Scientist: The target is a glyoxalase/bleomycin resistance protein/dioxygenase from Actinomycetes: MNAPTTTRPGAWPTLSYRDAEAAVRYLTEVVGFTESVVHPGGPDRPIAHAELLWPDGGGIMFGSEPTEPRWSGSAGGPGTGTAYLSTDDVAGVAARVAAAGWTVLRELAETDYGSREFAFLDPEGNAWSVGSYPGAQGG

The starting antibody Fv, numbered sequentially along each chain, is: VH: QVQLVQSGAEVKKPGASVKVSCKAFGYTFTEFYLHWVRQAPGQGLEWVGWINPESGRTNYAQKFQGRVTMTRDTSISTAYMELSRLRSDDTAVYYCAREGGTFFGLAIWGQGTMVTVSS VL: DIQMTQSPSSVSASVGDRVTIACRASESVGKFFNWYQQRPGKAPQLLIYAASNLASGVPSRFSGSGSGTDFTLTINSLQPEDFATYYCQQNLSSPTTFGGGTKLEIK

This is the structural model for those sequences.
């Protein structure tokens, strides 16, 4: 059986984490990513490369913060990244973030363009917005 | 009934290796991480590492890097911890424990395996 | 590594007493924080997960509180079976780490 042709986004946010082992776990268990690829690194970079997929499409890439932060993950290092995640289960993500004790930047609310959204910081300070707005679907 | 059953006590000489087993019952073995935690006589709890039984990925405490290997056999729902180049301060009870997720604790513990290292 | 500092290291108390045990993390762990009870000669047992949730079968006289760096385990109306050693654990940062333990002894 041949896999169907899929249109995958060509853009992947890249992030950096000091503790990428922890990030793989909490981004999957609290936020709702699924693990796709995890390549271990050496002693000073326990995860050389990780890819997590978002259930509604797309994904992110990251690894342990390198000794040269300009060459992998976020160029500004941990806590400098931001992304928007589209989902029909915004309330579920918000509940898990609250249970985790993470900082909420914007409380769950409806926007004037009809999206339910909230925003939070993960443990290393990367910011996430989560909303029901799926982005413009061009024709 | 959910439980973890470990292999029996071991007596080893310095420089030898030990392999402790931990067999899971009553749940889907690959669904949860397994941790190994040891306790020297009269001492507190010391984390050794974990294994993800689905992928086989492991994470070890720095002091055990190069001496510990954690593996599993998913066909018999069993995890293993092998510790090499044993020394007397490795004498401890070694526990396996199942983690329910990053929020959740080590809710299920094996009965422990005493490993004694003496000449 | 995140250090977990428990206090006190030991406490003597009587049946019926209220006892409070503290644990401080060297860095914020949010609510990725657990308490364990270990009776003499037994494996540890989970008491509290995610800072404040009682594990299955744990009596309501146990409670946990805190978020971030400062956490407290409280035992109201101590029972004979509560005389044990209590350990805290953080499970946000790799490696996961335990506190040094608090031994609760009968007065």
């Amino acid at each position: 059986m041949n896999a169907p042709t899929t249109t995958r986004p060509g853009a992947w946010p890249t992030l950096s984490y000091r503790d990428a082992e922890a990030a793989v776990r909490y981004l999957t268990e609290v936020v709702g990513f699924t693990e796709s690829v995890v390549h271990p690194g050496g002693p000073d970079r326990p995860i050389a490369h990780a890819e997590l997929l978002w259930p509604d499409g797309g994904g992110i890439m990251f690894g342990s913060e390198p000794t040269e932060p300009r060459w992998s993950g976020s160029a500004g290092g941990p806590g400098t990244g931001t992304a928007y995640l589209s989902t029909d289960d915004v309330a579920g993500v918000a509940a898990r973030v609250a249970a985790a004790g993470w900082t909420v930047l914007r409380e769950l609310a409806e926007t004037d363009y009809g999206s339910r959204e909230f925003a939070f910081l993960d443990p290393e300070g990367n910011a996430w917005s989560v909303g029901s707005y799926p982005g413009a679907q061009g024709g | 009934q959910v439980q973890l059953v470990q292999s029996g006590a071991e007596v080893k000489k310095p420089g030898a290796s030990v392999k402790v087993s931990c067999k899971a019952f009553g749940y889907t073995f690959t669904e949860f991480y397994l941790h190994w935690v040891r306790q020297a006589p009269g001492q507190g709890l010391e984390w050794v590492g974990w294994i993800n039984p689905e992928s086989g990925r492991t994470n070890y405490a720095q002091k055990f890097q190069g001496r510990v290997t954690m593996t599993r056999d998913t066909s018999i729902s069993t995890a293993y911890m092998e510790l090499s180049r044993l020394r007397s301060d490795d004498t401890a009870v070694y526990y396996c424990a199942r983690e329910g997720g990053t929020f959740f604790g080590l809710a299920i513990w094996g009965q422990g395996t005493m490993v004694t290292v003496s000449s | 590594d995140i250090q977990m500092t428990q206090s006190p290291s030991s406490v003597s108390a009587s049946v019926g007493d209220r006892v409070t045990i503290a644990c401080r993390a060297s860095e914020s762990v949010g609510k990725f924080f657990n308490w364990y009870q270990q009776r003499p000669g037994k494996a540890p047992q989970l008491l509290i997960y995610a800072a404040s949730n009682l594990a299955s079968g744990v009596p309501s006289r146990f409670s946990g509180s805190g978020s971030g760096t400062d956490f407290t385990l409280t035992i109201n109306s101590l029972q004979p079976e509560d005389f044990a050693t209590y350990y805290c654990q953080q499970n946000l940062s790799s490696p996961t780490t335990f506190g040094g333990g608090t031994k609760l002894e009968i007065k």

Colleague: Every structure and binding effect we discuss is a computational prediction, not a measurement.

Scientist: Evaluate the first trial, VH N52K together with VL S52D: better binder, worse binder, or equivalent?

Colleague: A better binder, as predicted, and the pair enters the working design. VH N52 has no stable contact with the target, whereas the longer, positively charged lysine forms a salt bridge with target E35. VL position 52 makes no lasting contact as serine or aspartate. Elsewhere, VH W50 stops resting on target E21, and VH T102 on target R25. The salt bridge is a plausible source of the gain, but the mutations arrive together, so neither can take the credit alone.

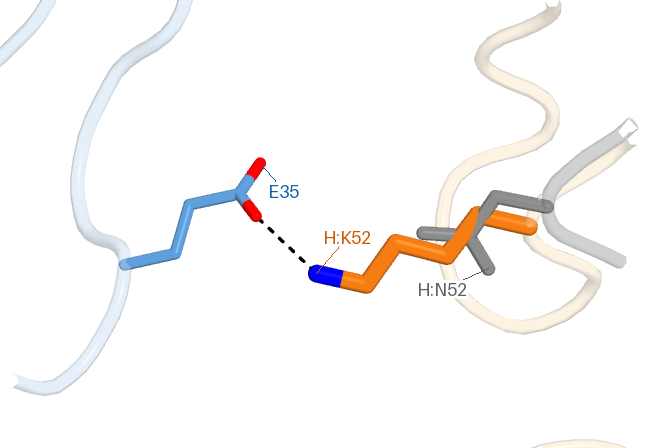
VH N52K beside target E35, with the old side chain in gray, the new one in orange and the target residue in blue. Here and below, any dashes link polar atoms that lie close in one sampled model; a bond that most other predictions lack is treated as absent in the text.

Scientist: Tell me plainly whether VL F32Y helps or harms binding.

Colleague: It harms predicted binding, so VL F32 stays. The phenylalanine, in CDR-L1, lies against target V30, A100 and W102. Tyrosine keeps A100 and hydrogen-bonds to W102, but gives up the packing with V30 and W102. VH W50 also returns to target E21. My inference is that this nonpolar patch suits a bare ring better than one carrying a hydroxyl.

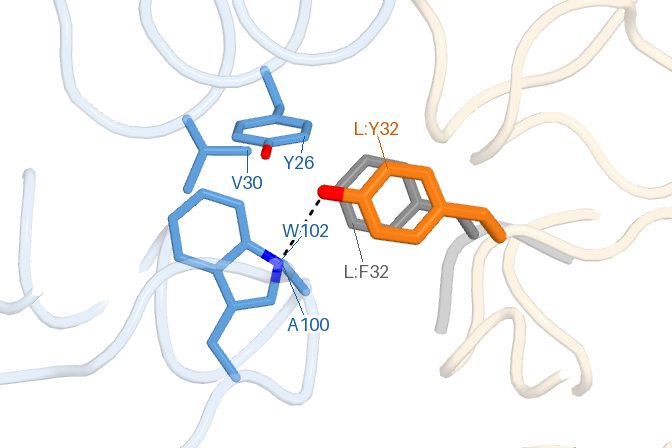
VL F32Y with target Y26, V30, A100 and W102.

Scientist: Would VH T102K make the binder better?

Colleague: Probably, yes. The predicted gain is large, and this becomes the working design. The threonine, in CDR-H3, has a backbone hydrogen bond to target E29, while the lysine only grazes that residue. The new contacts appear elsewhere: VH F103 takes up a backbone hydrogen bond to target E29, VH F104 settles against target R25, and VH W50 meets target E21. The loop may sit better this way, and a positive charge near a glutamate may help even without a salt bridge.

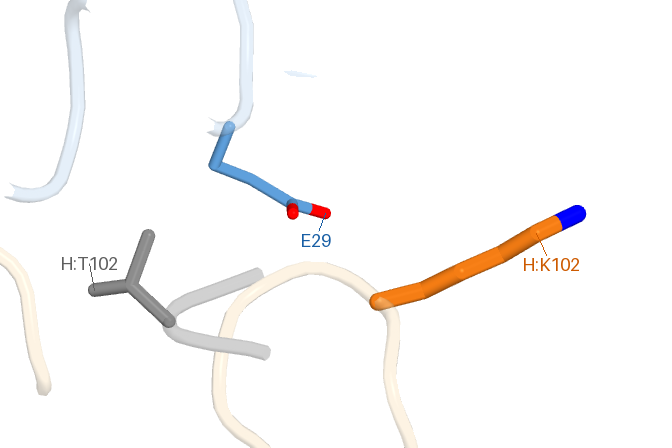
VH T102K near target E29, with the old binder overlaid on the new pose.

Scientist: I need a binder at least as good as the working design. Does VH F103D clear that bar?

Colleague: No, it is predicted to fall far short, and we leave it behind. Besides its backbone bond to target E29, VH F103 rests its ring on target A99 and A100. With aspartate, the binder cannot be placed reliably, so there are no new contacts to read. A likely difficulty is the cost of stripping water from a charged group to set it against alanine methyls.

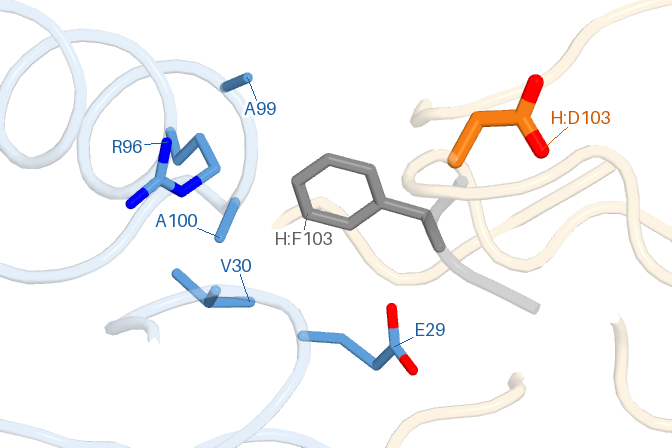
VH F103D with target E29, V30, R96, A99 and A100.

Scientist: How does VH F103S combined with VL S94N come out: better, worse, or equivalent?

Colleague: Much worse in the prediction, so neither is kept. Serine at VH 103 holds no steady contact, losing the packing with target A99 and A100 and the backbone bond to E29. Asparagine at VL 94 preserves the backbone hydrogen bond to target D19. That points toward the missing nonpolar side chain at VH 103, though this trial does not separate the mutations.

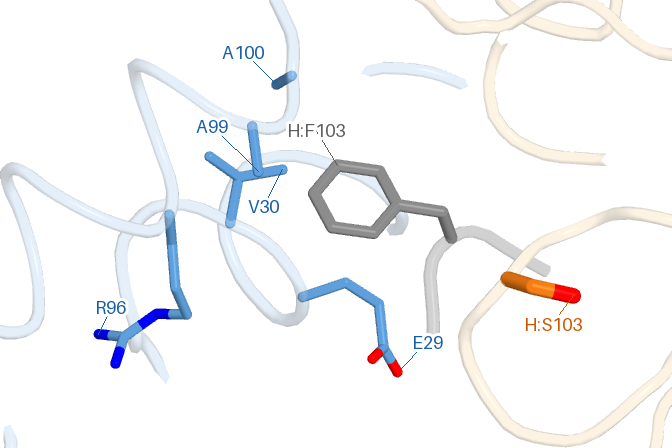
VH F103S with target E29, V30, R96, A99 and A100.

Scientist: In plain terms, does VL S94Y help or harm?

Colleague: Neither, really. Predicted binding is about level, and the working design keeps serine. Tyrosine at this CDR-L3 position gives up the backbone bond to target D19, but lies against target E21, A22 and R25 and hydrogen-bonds to R25. The gains and the loss may cancel, so touching more of the target need not improve a design.

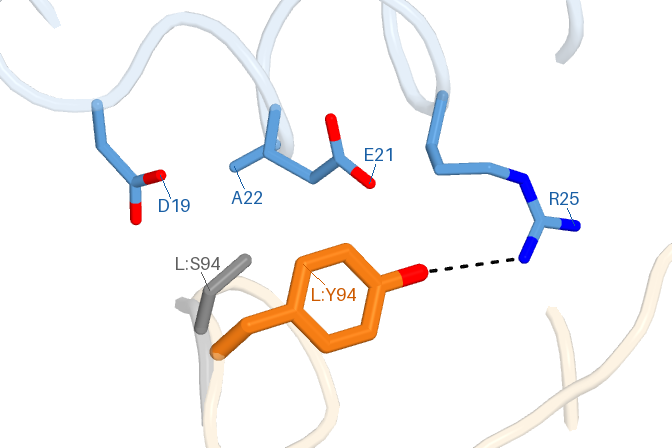
VL S94Y with target D19, E21, A22 and R25.

Scientist: Would VL S93H, next door, improve the binder?

Colleague: Probably not; predicted binding looks unchanged, so it is not carried forward. VL S93 only brushes target D19 and A22, and histidine only brushes D19. Neither side chain engages firmly, which may be why the swap matters so little.

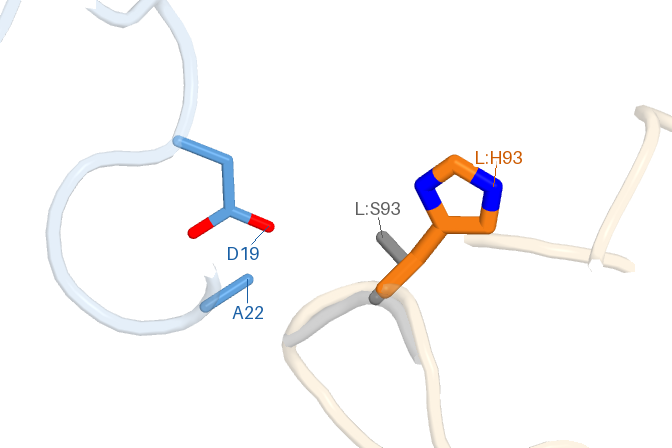
VL S93H with target D19 and A22.

Scientist: Is the VH R57K variant at least as good as the working design?

Colleague: No, its predicted binding is far worse, and arginine stays. VH R57, in CDR-H2, forms salt bridges with target E21 and E35 and leans on V38. Lysine makes only glancing contact with E21 and V38. VH N59 gains a hydrogen bond to target E21, while VH F103 loses its backbone bond to target E29. Since the charge is unchanged, arginine's reach and broad guanidinium group probably matter here.

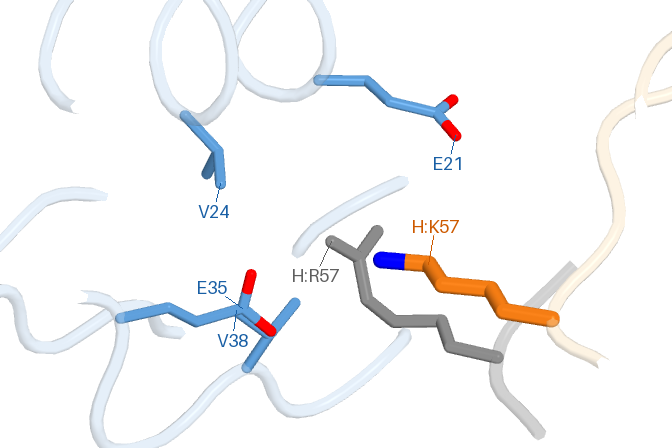
VH R57K with target E21, V24, E35 and V38.

Scientist: Evaluate VH W50L: better, worse, or equivalent?

Colleague: A worse binder by prediction, so we retain VH W50. The tryptophan, also in CDR-H2, sits against target E21, while leucine merely skims target R25. VH K52 gains packing with target E35, and VH N59 with target E21, but apparently not enough to compensate. The broad indole likely fills this space better than a short branched chain.

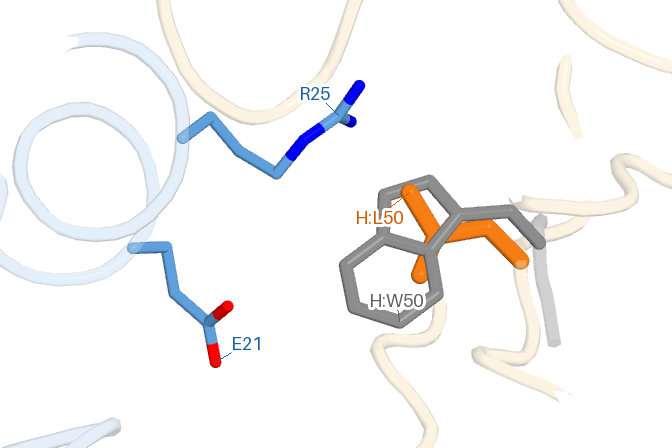
VH W50L with target E21 and R25.

Scientist: Tell me whether VH G101A helps or harms.

Colleague: It helps predicted binding and joins the working design. The glycine, in CDR-H3, scarcely reaches target E29, and alanine has no stable target contact, so its own contacts do not explain the gain. Around it, VH F103 gains packing with target E29 and VL F32 with target Y26, while VL K31 loses contact with the target's G101. Alanine restricts the backbone more than glycine and might steady the loop, but that is conjecture.

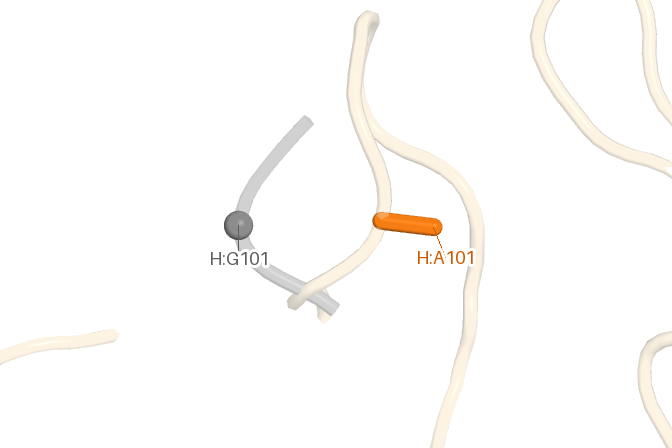
VH G101A, with the old binder overlaid on the new pose and no target residue near enough to be drawn.

Scientist: Would VH F103L make a better binder?

Colleague: Probably not; the prediction is about the same, and phenylalanine remains. The ring now touches target E29, V30, A99 and A100, whereas leucine keeps only A100. Alongside the aspartate and serine trials, this suggests that the position needs a sizeable nonpolar side chain, though not necessarily an aromatic one.

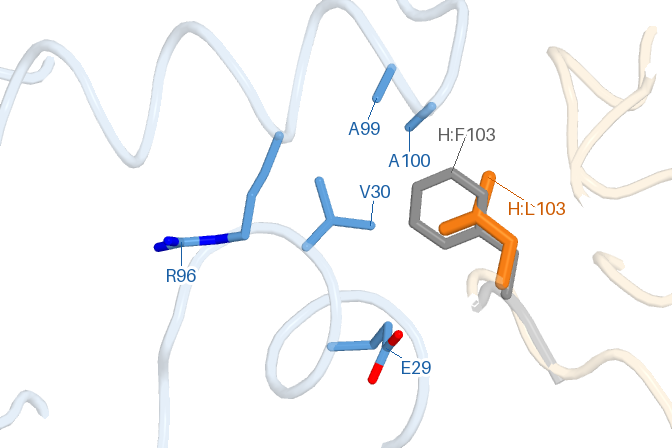
VH F103L with target E29, V30, R96, A99 and A100.

Scientist: I need something that at least matches the working design. Does VH Y33E?

Colleague: No, it misses by a wide margin in the prediction and is set aside. VH Y33, in CDR-H1, lies against target R25, and with glutamate no dependable binding arrangement emerges. An acid might seem a natural partner for arginine, but VH E99 already pairs with R25. Losing the ring and crowding in more negative charge could both be costly.

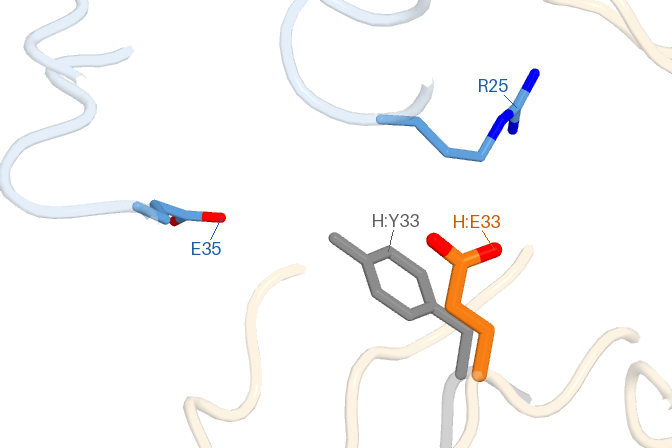
VH Y33E with target R25 and E35.

Scientist: Is VH R57H a better binder, a worse one, or equivalent?

Colleague: Worse, as modelled, so the working design is unchanged. Histidine keeps arginine's contact with target V38 but loses the salt bridges to E21 and E35, as might be expected of a shorter, mostly neutral residue. VH F103 also loses packing with target E29, and VL F32 with target Y26, while VL K31 regains target G101. Holding on to V38 may be why the predicted drop is smaller than with lysine.

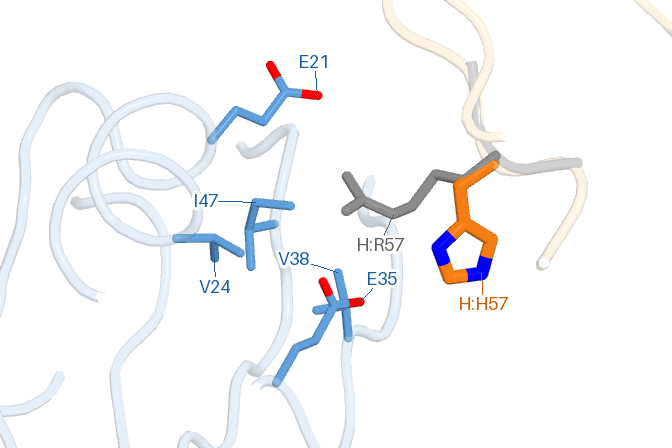
VH R57H with target E21, V24, E35, V38 and I47.

Scientist: Plainly, does VL K31E help or harm?

Colleague: It greatly harms predicted binding, and lysine stays. VL K31, in CDR-L1, lies along target A99 and A100, with a hydrogen bond from its backbone to that of A100. The glutamate variant yields no trustworthy placement. Those alanines sit at the end of a helix, where exposed carbonyls tend to favor positive charge, so the reversal may be repulsive.

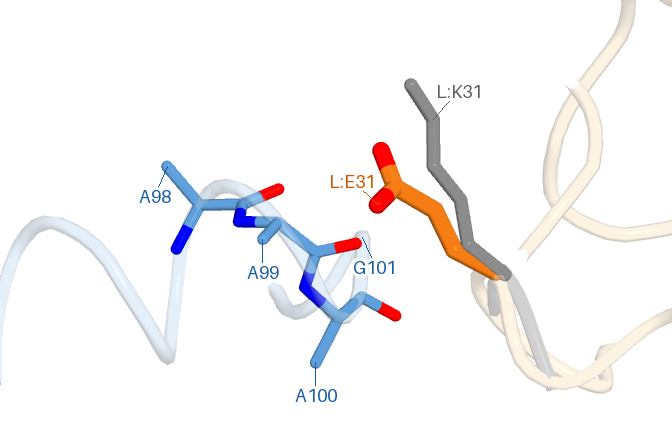
VL K31E with target A98, A99, A100 and G101, the variant overlaid on the earlier design's pose.

Scientist: Which design ranks best overall?

Colleague: The one carrying VH N52K, G101A and T102K with VL S52D. It is predicted to bind far better than the start, and its interface is modelled with confidence. Its sequence is: VH: QVQLVQSGAEVKKPGASVKVSCKAFGYTFTEFYLHWVRQAPGQGLEWVGWIKPESGRTNYAQKFQGRVTMTRDTSISTAYMELSRLRSDDTAVYYCAREGAKFFGLAIWGQGTMVTVSS VL: DIQMTQSPSSVSASVGDRVTIACRASESVGKFFNWYQQRPGKAPQLLIYAADNLASGVPSRFSGSGSGTDFTLTINSLQPEDFATYYCQQNLSSPTTFGGGTKLEIK

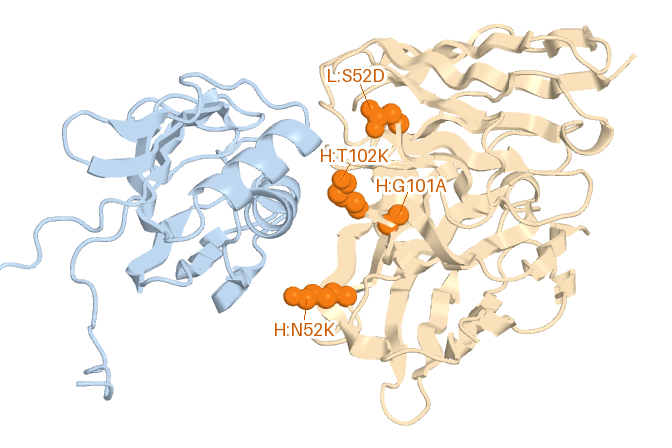
The whole final complex, with the target in pale blue, the binder in pale orange and side chains that differ from the start as orange spheres.

Scientist: What does this target want from a binder?

Colleague: The predictions favor positive side chains facing target E21 and E35: specifically arginine at VH 57, accompanied by lysine at VH 52 and a broad tryptophan at VH 50. Around target R25, they favor the ring of VH Y33, with VH F104 and the salt bridge from VH E99 alongside. In CDR-H3, they prefer alanine at VH 101 and lysine at VH 102, seemingly for indirect reasons.

On the nonpolar patch of target Y26, V30, A99, A100 and W102, they favor phenylalanine or leucine at VH 103, phenylalanine at VL 32, and lysine at VL 31 by the helix end. VL L92 adds contact with target Y26 and P123, though no trial probes it. VL 93 and 94, near target D19, tolerate histidine and tyrosine respectively, without gain.

They argue against acids at VH 33, VH 103 and VL 31, tyrosine at VL 32, leucine at VH 50, lysine or histidine at VH 57, and probably a small polar residue at VH 103.